A phenylalanine on a short helix of FliW, a flagellar assembly factor from Campylobacterales, sat in the middle of the site studied here. Around it lay hydrophobic strands and a loop rich in acidic side chains. The binder was a nanobody of 116 residues. All structures and outcomes were computed, and none was confirmed by experiment.

Target sequence: MQFELKLPLLGFESIKQMKLTKIDDIFMQLENDTDDNKPSFTLINPFVLKPYEIDIPDSVLALLEINENSNILIFNIVVIHKPLNKSTINFLAPLIFNTDTNTMVQTILDGKAAQNHGMSECIGDFLNQGEAENA

Starting nanobody: QVQLQESGGGLVQPGGSLRLSCAASGDIPRNSPVGWYRQSPGKQRELVATIVSVLGTNHVYSVKGRFTISRENAKNAWYLQMNSLKPEDTGVYYCHARVGLKSNSWGQGTQVTVSS

In silico complex, binder last:
Amino acid sequence: MQFELKLPLLGFESIKQMKLTKIDDIFMQLENDTDDNKPSFTLINPFVLKPYEIDIPDSVLALLEINENSNILIFNIVVIHKPLNKSTINFLAPLIFNTDTNTMVQTILDGKAAQNHGMSECIGDFLNQGEAENA
Amino acid sequence: QVQLQESGGGLVQPGGSLRLSCAASGDIPRNSPVGWYRQSPGKQRELVATIVSVLGTNHVYSVKGRFTISRENAKNAWYLQMNSLKPEDTGVYYCHARVGLKSNSWGQGTQVTVSS
Repeated sequence: MQFELKLPLLGFESIKQMKLTKIDDIFMQLENDTDDNKPSFTLINPFVLKPYEIDIPDSVLALLEINENSNILIFNIVVIHKPLNKSTINFLAPLIFNTDTNTMVQTILDGKAAQNHGMSECIGDFLNQGEAENA
Repeated sequence: QVQLQESGGGLVQPGGSLRLSCAASGDIPRNSPVGWYRQSPGKQRELVATIVSVLGTNHVYSVKGRFTISRENAKNAWYLQMNSLKPEDTGVYYCHARVGLKSNSWGQGTQVTVSS
């Protein structure tokens, strides 16, 4: 699914549109649909890790035309390492998607929410529970 | 403000099954994650399962294969089917949703006790 990027990504100001596709039930791929030198990002649903607390800035709500009835997605960039549980997530800079307007932005959280969110947290710290009993 | 209410908790013997239900007082967008958490005495609230509709497909995650989350969007409800219950599953189970622009909304909790 294609989304119009409403603010420049860090270091990639020429990119105006990105394609979001599914990898699996946890991870998504975000890539520029244009040719060579395109950035590609792996995203994670942060709610599989924790009850992710964010306050969407009013400027983002305006840019994406978000209201109480909007269908929004929230994903975070993950840097994949081996083994997978060593991968790191940026909780401080979520990607916000409005699927009703096909628009997106990356925002940087501040205030109270930012105090509990790191830029590079190990996802294995949140995924350690439960699987030993699945047979 | 959307309110969440759990039901279906109770006392069950080891190896038994329970089905928890969560009812929301209003519409929850399909792209909003909903789920279940639990809290045992002296421990932090932990994820049990979550489901979200992304681009027309459901993304489902459960920490235990014995537990299955499902969602009925038409009823503003989601469910946790718990099979092969063990004493360690004892705790208070909370339904969860990201509602509107808020980060998290929680139910009041329902007690699940697995004991002989």

Numbering ran sequentially along each chain, without an antibody scheme. Mutations always refer to the nanobody, and each candidate was built on and compared with the incumbent, the best design up to that point.

S103R changed a CDR3 serine that lay against target Glu53 and hydrogen-bonded to the Ile54 backbone. The variant was predicted to bind far less tightly than the incumbent. It could not be placed reliably on the target. Despite the acids nearby, arginine may have been too long for a spot so close to the target's main chain.

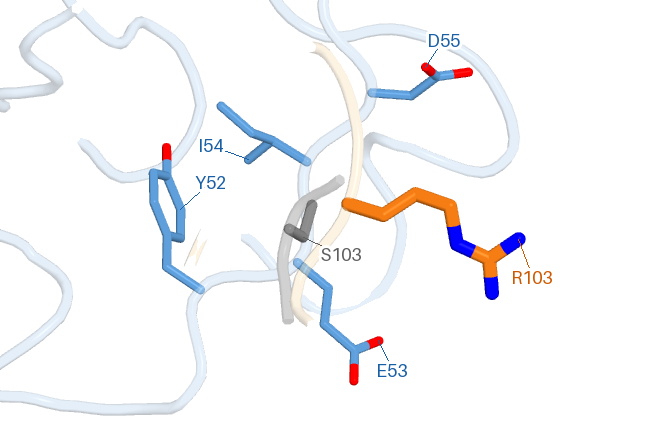
S103R beside target Tyr52, Glu53, Ile54 and Asp55, with the old side chain gray, the new one orange and target residues blue. Throughout, dashed lines are the polar contacts of just the one model drawn; the text counts only contacts that most of the models share.

R98N replaced a CDR3 arginine that touched target Phe47, Ile72 and Ile74 and hydrogen-bonded to the Ile72 backbone. The computed effect on binding was strongly detrimental. No dependable pose emerged. Asparagine probably lacked the length to cross the hydrophobic residues and reach that backbone.

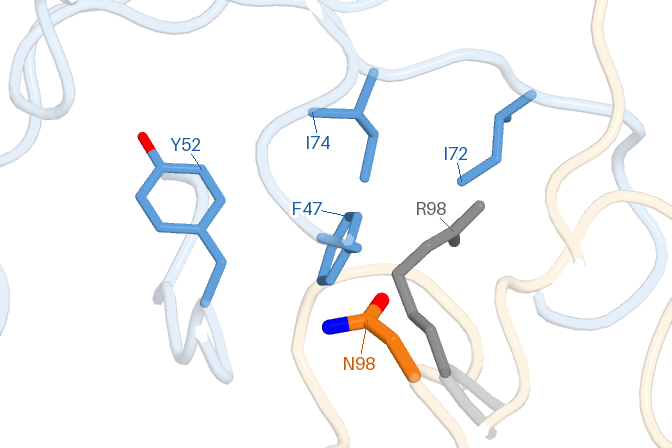
R98N with target Phe47, Tyr52, Ile72 and Ile74.

N104L altered a CDR3 asparagine that rested on target Pro51 and hydrogen-bonded to its backbone. The mutation was expected to strengthen the complex, and this candidate became the incumbent. Leucine gave up the hydrogen bond but stayed on Pro51, while binder Leu101 gained target Ile66. A nonpolar side chain likely suited the proline ring and its aromatic neighbors better than an amide did.

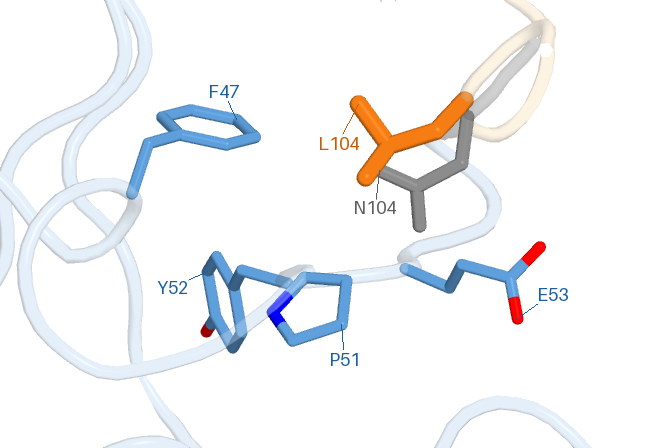
N104L with target Phe47, Pro51, Tyr52 and Glu53.

V54A + L101I + L104F spanned two loops. In CDR2, Val54 had touched target Met28, Leu73 and Phe75. In CDR3, Leu101 had touched Leu61, Ile66 and Asn67, and Leu104 had touched Pro51. The variant was predicted to bind more tightly, and all three mutations were carried forward. Ala54 kept only Met28, Ile101 lay against Ile66, Glu68 and Ile72, and Phe104 spread across Phe47, Tyr52, Glu53 and Ile54. The broad aromatic contact was a plausible contributor, but no mutation could be credited separately.

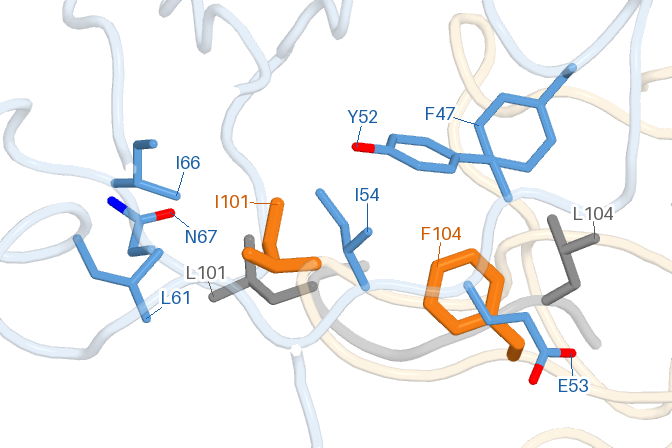
L101I + L104F with target Phe47, Tyr52, Glu53, Ile54, Leu61, Ile66 and Asn67.

K102M replaced a CDR3 lysine that lay along target Asp55 and Leu61, formed salt bridges with Asp55 and Asp58, and hydrogen-bonded to the Ile56 backbone. The modelled effect on binding was roughly neutral, so the incumbent stayed. Methionine lost the polar bonds but touched Asp55, Ile56 and Leu61. Nonpolar contact apparently made up for the charge, perhaps because exposed salt bridges repay little beyond the cost of shedding water.

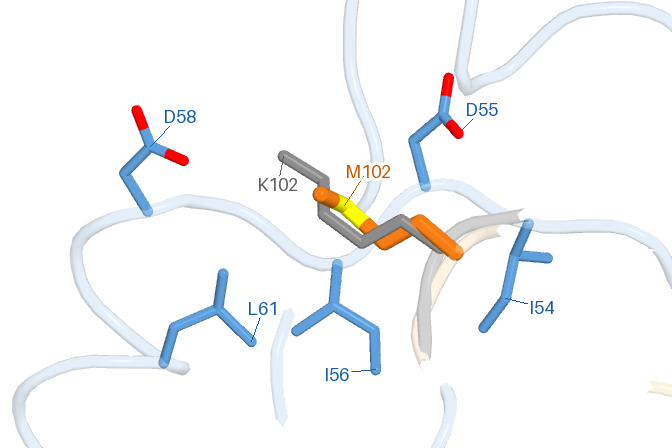
K102M with target Ile54, Asp55, Ile56, Asp58 and Leu61.

F104G removed the ring that covered target Phe47, Tyr52, Glu53 and Ile54. It was expected to weaken the complex greatly. Glycine only grazed Glu53, and binder Arg98 and Ile101 both lost Ile72. The ring probably helped position the rest of CDR3 as well as burying surface itself.

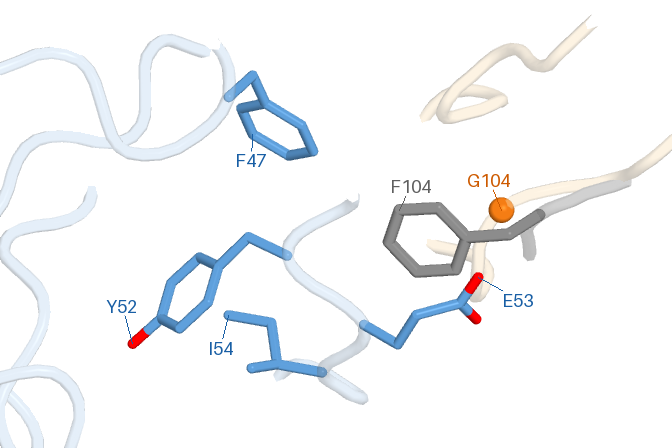
F104G with target Phe47, Tyr52, Glu53 and Ile54.

L55R changed a CDR2 leucine nestled among target Met1, Leu20, Thr21 and Met28. The variant was predicted to bind less tightly than the incumbent. Arginine retained only Met1. This mostly nonpolar patch presumably offered little to compensate for burying a charge.

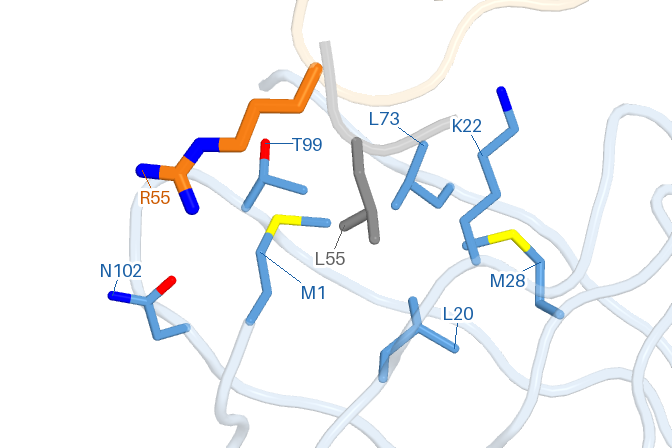
L55R with target Met1, Leu20, Lys22, Met28, Leu73, Thr99 and Asn102.

H59Y replaced a CDR2 histidine that touched target Lys22 and Asp25 and hydrogen-bonded to the latter. Its computed effect on binding was severely detrimental. Tyrosine found no lasting contact, binder Thr50 and Val52 lost target Val48, and binder Leu55 lost Leu20. The larger ring may have been unable to reproduce the histidine's bond, unsettling CDR2 more widely.

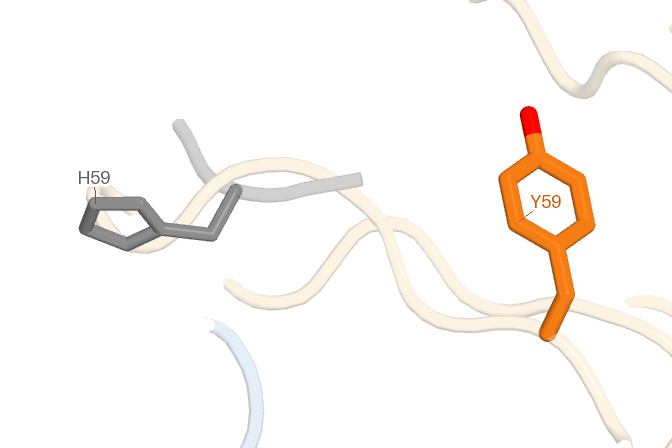
H59Y, with the old binder laid onto the new pose and no target residue close enough to be drawn.

F104H put a smaller, polar ring in place of the phenylalanine that met target Phe47, Tyr52, Glu53 and Ile54. The mutation was expected to weaken the complex considerably. Histidine kept Phe47 and Glu53 but lost Tyr52 and Ile54. Aromatic character alone seemed insufficient, and the earlier gain with leucine also pointed to a need for hydrophobic bulk.

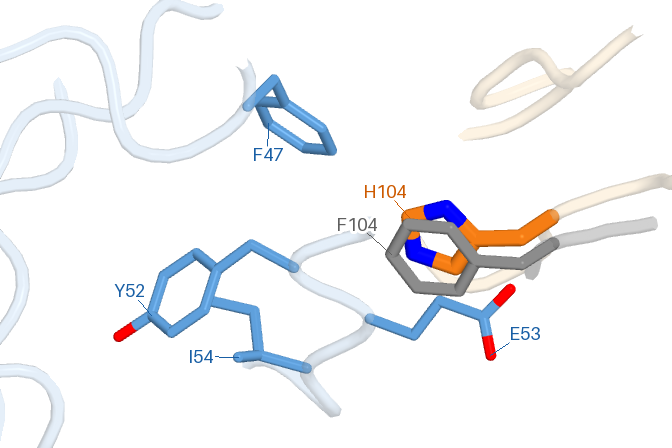
F104H with target Phe47, Tyr52, Glu53 and Ile54.

P33L changed the CDR1 proline that rested on target Phe47. The complex was predicted to be less tight than the incumbent's. Leucine still touched Phe47, but binder Thr50 and Val52 lost their hold on target Val48. The local contact did not explain the decline, though proline's compactness or rigidity may have helped seat the neighboring CDR2.

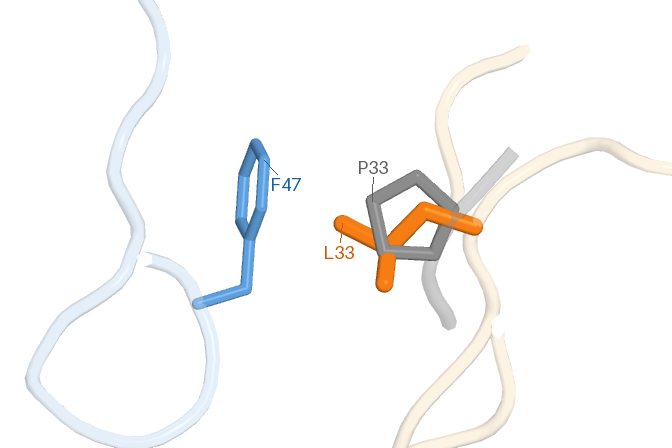
P33L with target Phe47.

S53T + A54L + F104E altered two CDR2 residues and one in CDR3. Ser53 had brushed target Asn45, Leu73 and Phe75, Ala54 had touched Met28, and Phe104 had covered Phe47 and Tyr52 through Ile54. The modelled effect on binding was strongly detrimental. The variant had no trustworthy placement. A carboxylate on a hydrophobic patch beside target Glu53 was a likely problem, but crowding in CDR2 could not be excluded.

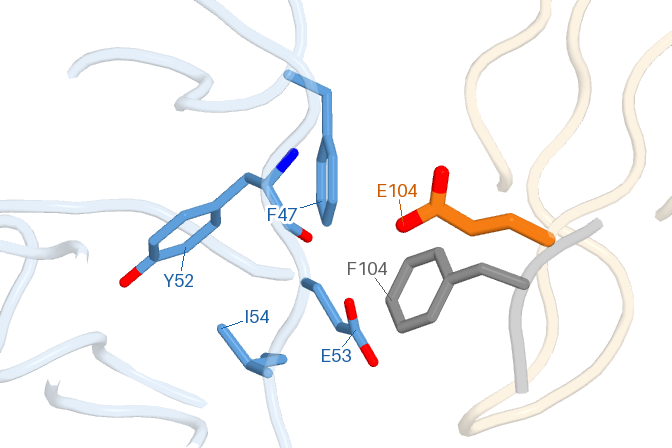
F104E with target Phe47, Tyr52, Glu53 and Ile54.

R98G removed an arginine side chain that, in this incumbent, lay against target Ile72. It was expected to weaken the complex greatly. Glycine made no consistent contact, and binder Phe104 lost Tyr52 and Ile54. Together with R98N, this suggested that the long side chain both reached the target and supported the shape of CDR3.

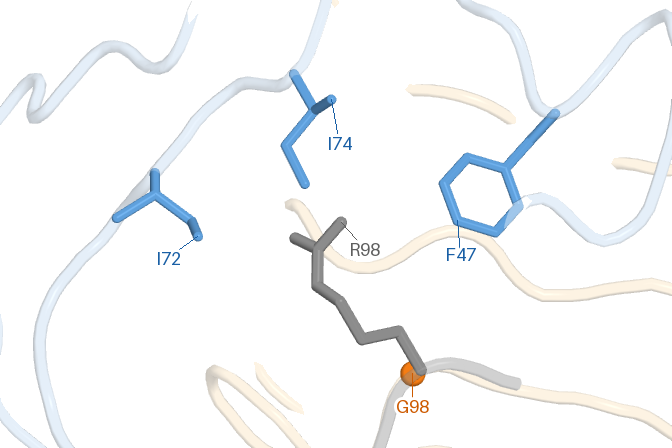
R98G with target Phe47, Ile72 and Ile74.

A54M + I101H + F104N replaced the alanine on target Met28, the isoleucine on Ile66, Glu68 and Ile72, and the phenylalanine on Phe47 and Tyr52 through Ile54. The variant was predicted to bind less tightly than the incumbent. Met54 added Ile26, while His101 touched Leu61, Ile66, Asn67 and Glu68 but left Ile72. Asn104 hydrogen-bonded to Glu53 and to the Pro51 and Tyr52 backbones. These polar bonds seemingly did not replace the lost hydrophobic contact, although the individual effects could not be separated.

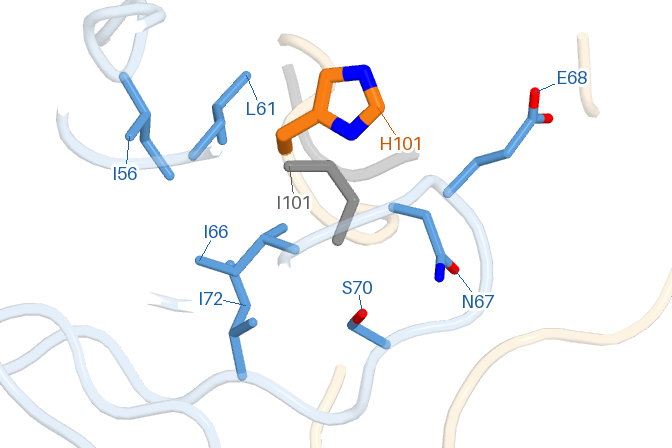
I101H with target Ile56, Leu61, Ile66, Asn67, Glu68, Ser70 and Ile72.

T50N + S53V + K102W changed the CDR2 threonine on target Val48, the serine skimming Asn45, Leu73 and Phe75, and the lysine that touched Leu61 and paired with Asp55 and Asp58. The computed effect on binding was about neutral, and the mutations were not kept. Asn50 hydrogen-bonded to Asn45 and touched Phe47 and Val48, Val53 grazed Leu73, and Trp102 retained only Leu61. The salt bridges again looked dispensable, though gains in CDR2 could have masked a loss.

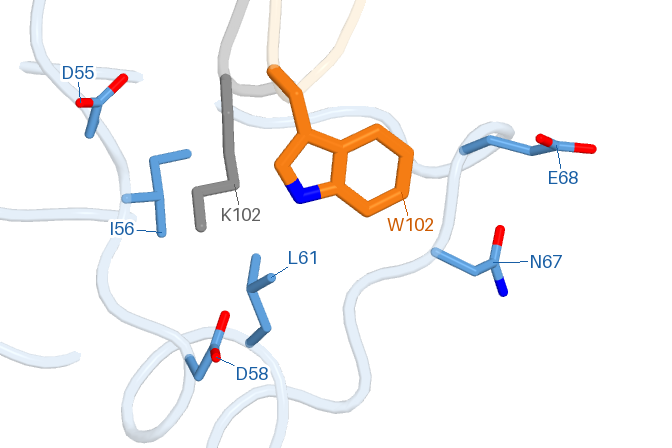
K102W with target Asp55, Ile56, Asp58, Leu61, Asn67 and Glu68.

K102R exchanged the same lysine, with its links to target Asp55, Ile56, Asp58 and Leu61, for another basic residue. The mutation was expected to strengthen the complex, and this candidate became the incumbent. Arginine kept the salt bridges, the backbone hydrogen bond and the Leu61 contact, and also lay against Ile56. In CDR2, Thr57 and the Asn58 backbone gained hydrogen bonds to target Lys22. Arginine may have combined methionine's coverage with lysine's charge pairing.

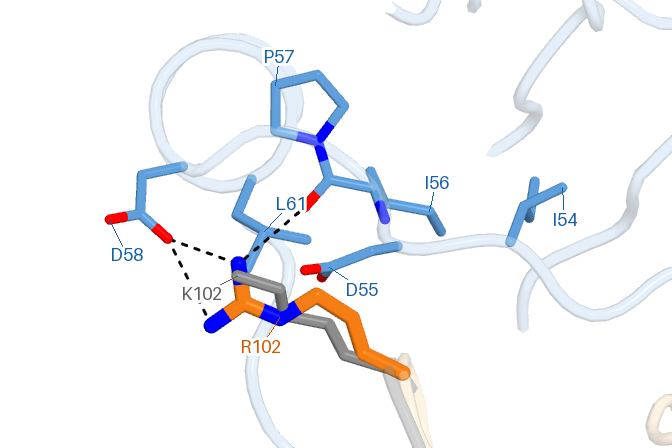
K102R with target Ile54, Asp55, Ile56, Pro57, Asp58 and Leu61.

I101E replaced the isoleucine lying against target Ile66, Glu68 and Ile72. The variant was predicted to bind far less tightly than the incumbent. Its position on the target was left uncertain. Glutamate would have put a negative charge between hydrophobic side chains and close to Glu68, probably incurring both a burial penalty and repulsion.

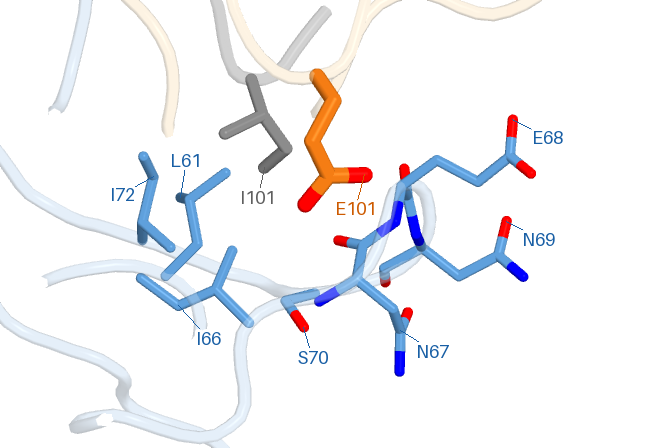
I101E laid onto the earlier design's pose, with target Leu61, Ile66, Asn67, Glu68, Asn69, Ser70 and Ile72.

R102G removed the side chain that covered target Asp55, Ile56 and Leu61 and paired with Asp55 and Asp58. The modelled effect on binding was severely detrimental. Glycine just brushed Ile54 and Asp55, and the CDR2 bonds to Lys22 disappeared. Since uncharged methionine had been tolerated, the likelier causes were lost coverage of Leu61 and a more flexible loop.

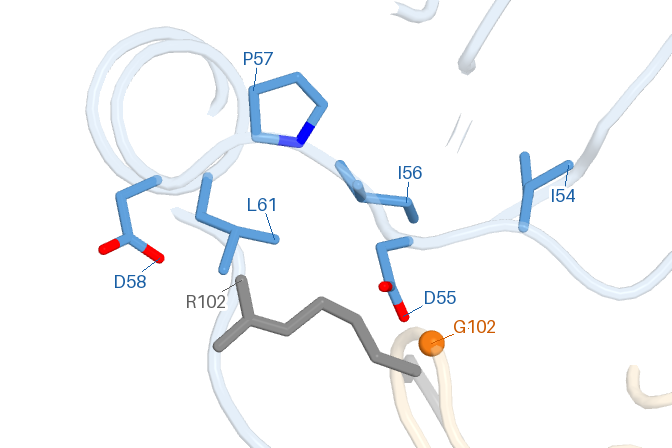
R102G with target Ile54, Asp55, Ile56, Pro57, Asp58 and Leu61.

The best design overall was the K102R candidate, which differed from the start by V54A + L101I + K102R + N104F. It had a confidently modelled interface and was predicted to bind far more tightly than the starting nanobody.

Final nanobody: QVQLQESGGGLVQPGGSLRLSCAASGDIPRNSPVGWYRQSPGKQRELVATIVSALGTNHVYSVKGRFTISRENAKNAWYLQMNSLKPEDTGVYYCHARVGIRSFSWGQGTQVTVSS

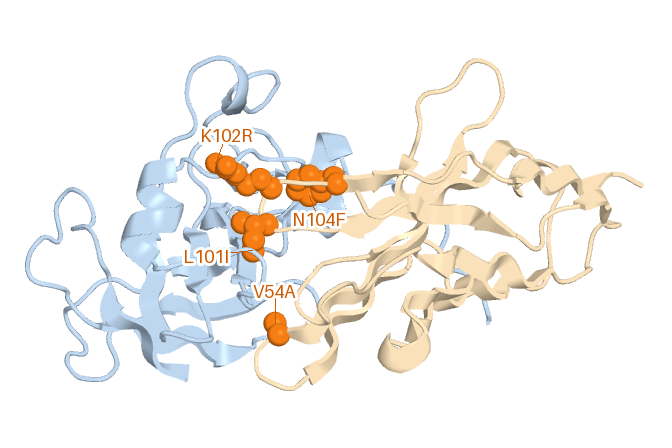
The whole final complex, with the target pale blue, the binder pale orange and the side chains that differ from the start as orange spheres.

The predictions favored a binder whose CDR3 laid hydrophobic bulk across this site. Position 104 called for a large nonpolar side chain, with phenylalanine over target Phe47 and Tyr52 in the best design. Position 101 suited a branched aliphatic residue near Ile66 and Ile72. Position 102 needed a side chain long enough to cover Leu61, preferably arginine, which also paired with Asp55 and Asp58. Arg98, reaching to Ile72, and the small Ser103 were best left in place.

Outside CDR3, the predictions favored keeping Pro33 on target Phe47, Leu55 in the patch around Leu20 and Met28, and His59 beside Lys22 and Asp25. They disfavored shortening position 98, glycine at 102 or 104, polar residues at 104, an acid at 101 and a larger ring at 59. Although the site was acidic, arginine was disfavored at 55 and 103, and it improved predicted binding only where it could reach the aspartates while still covering nonpolar surface.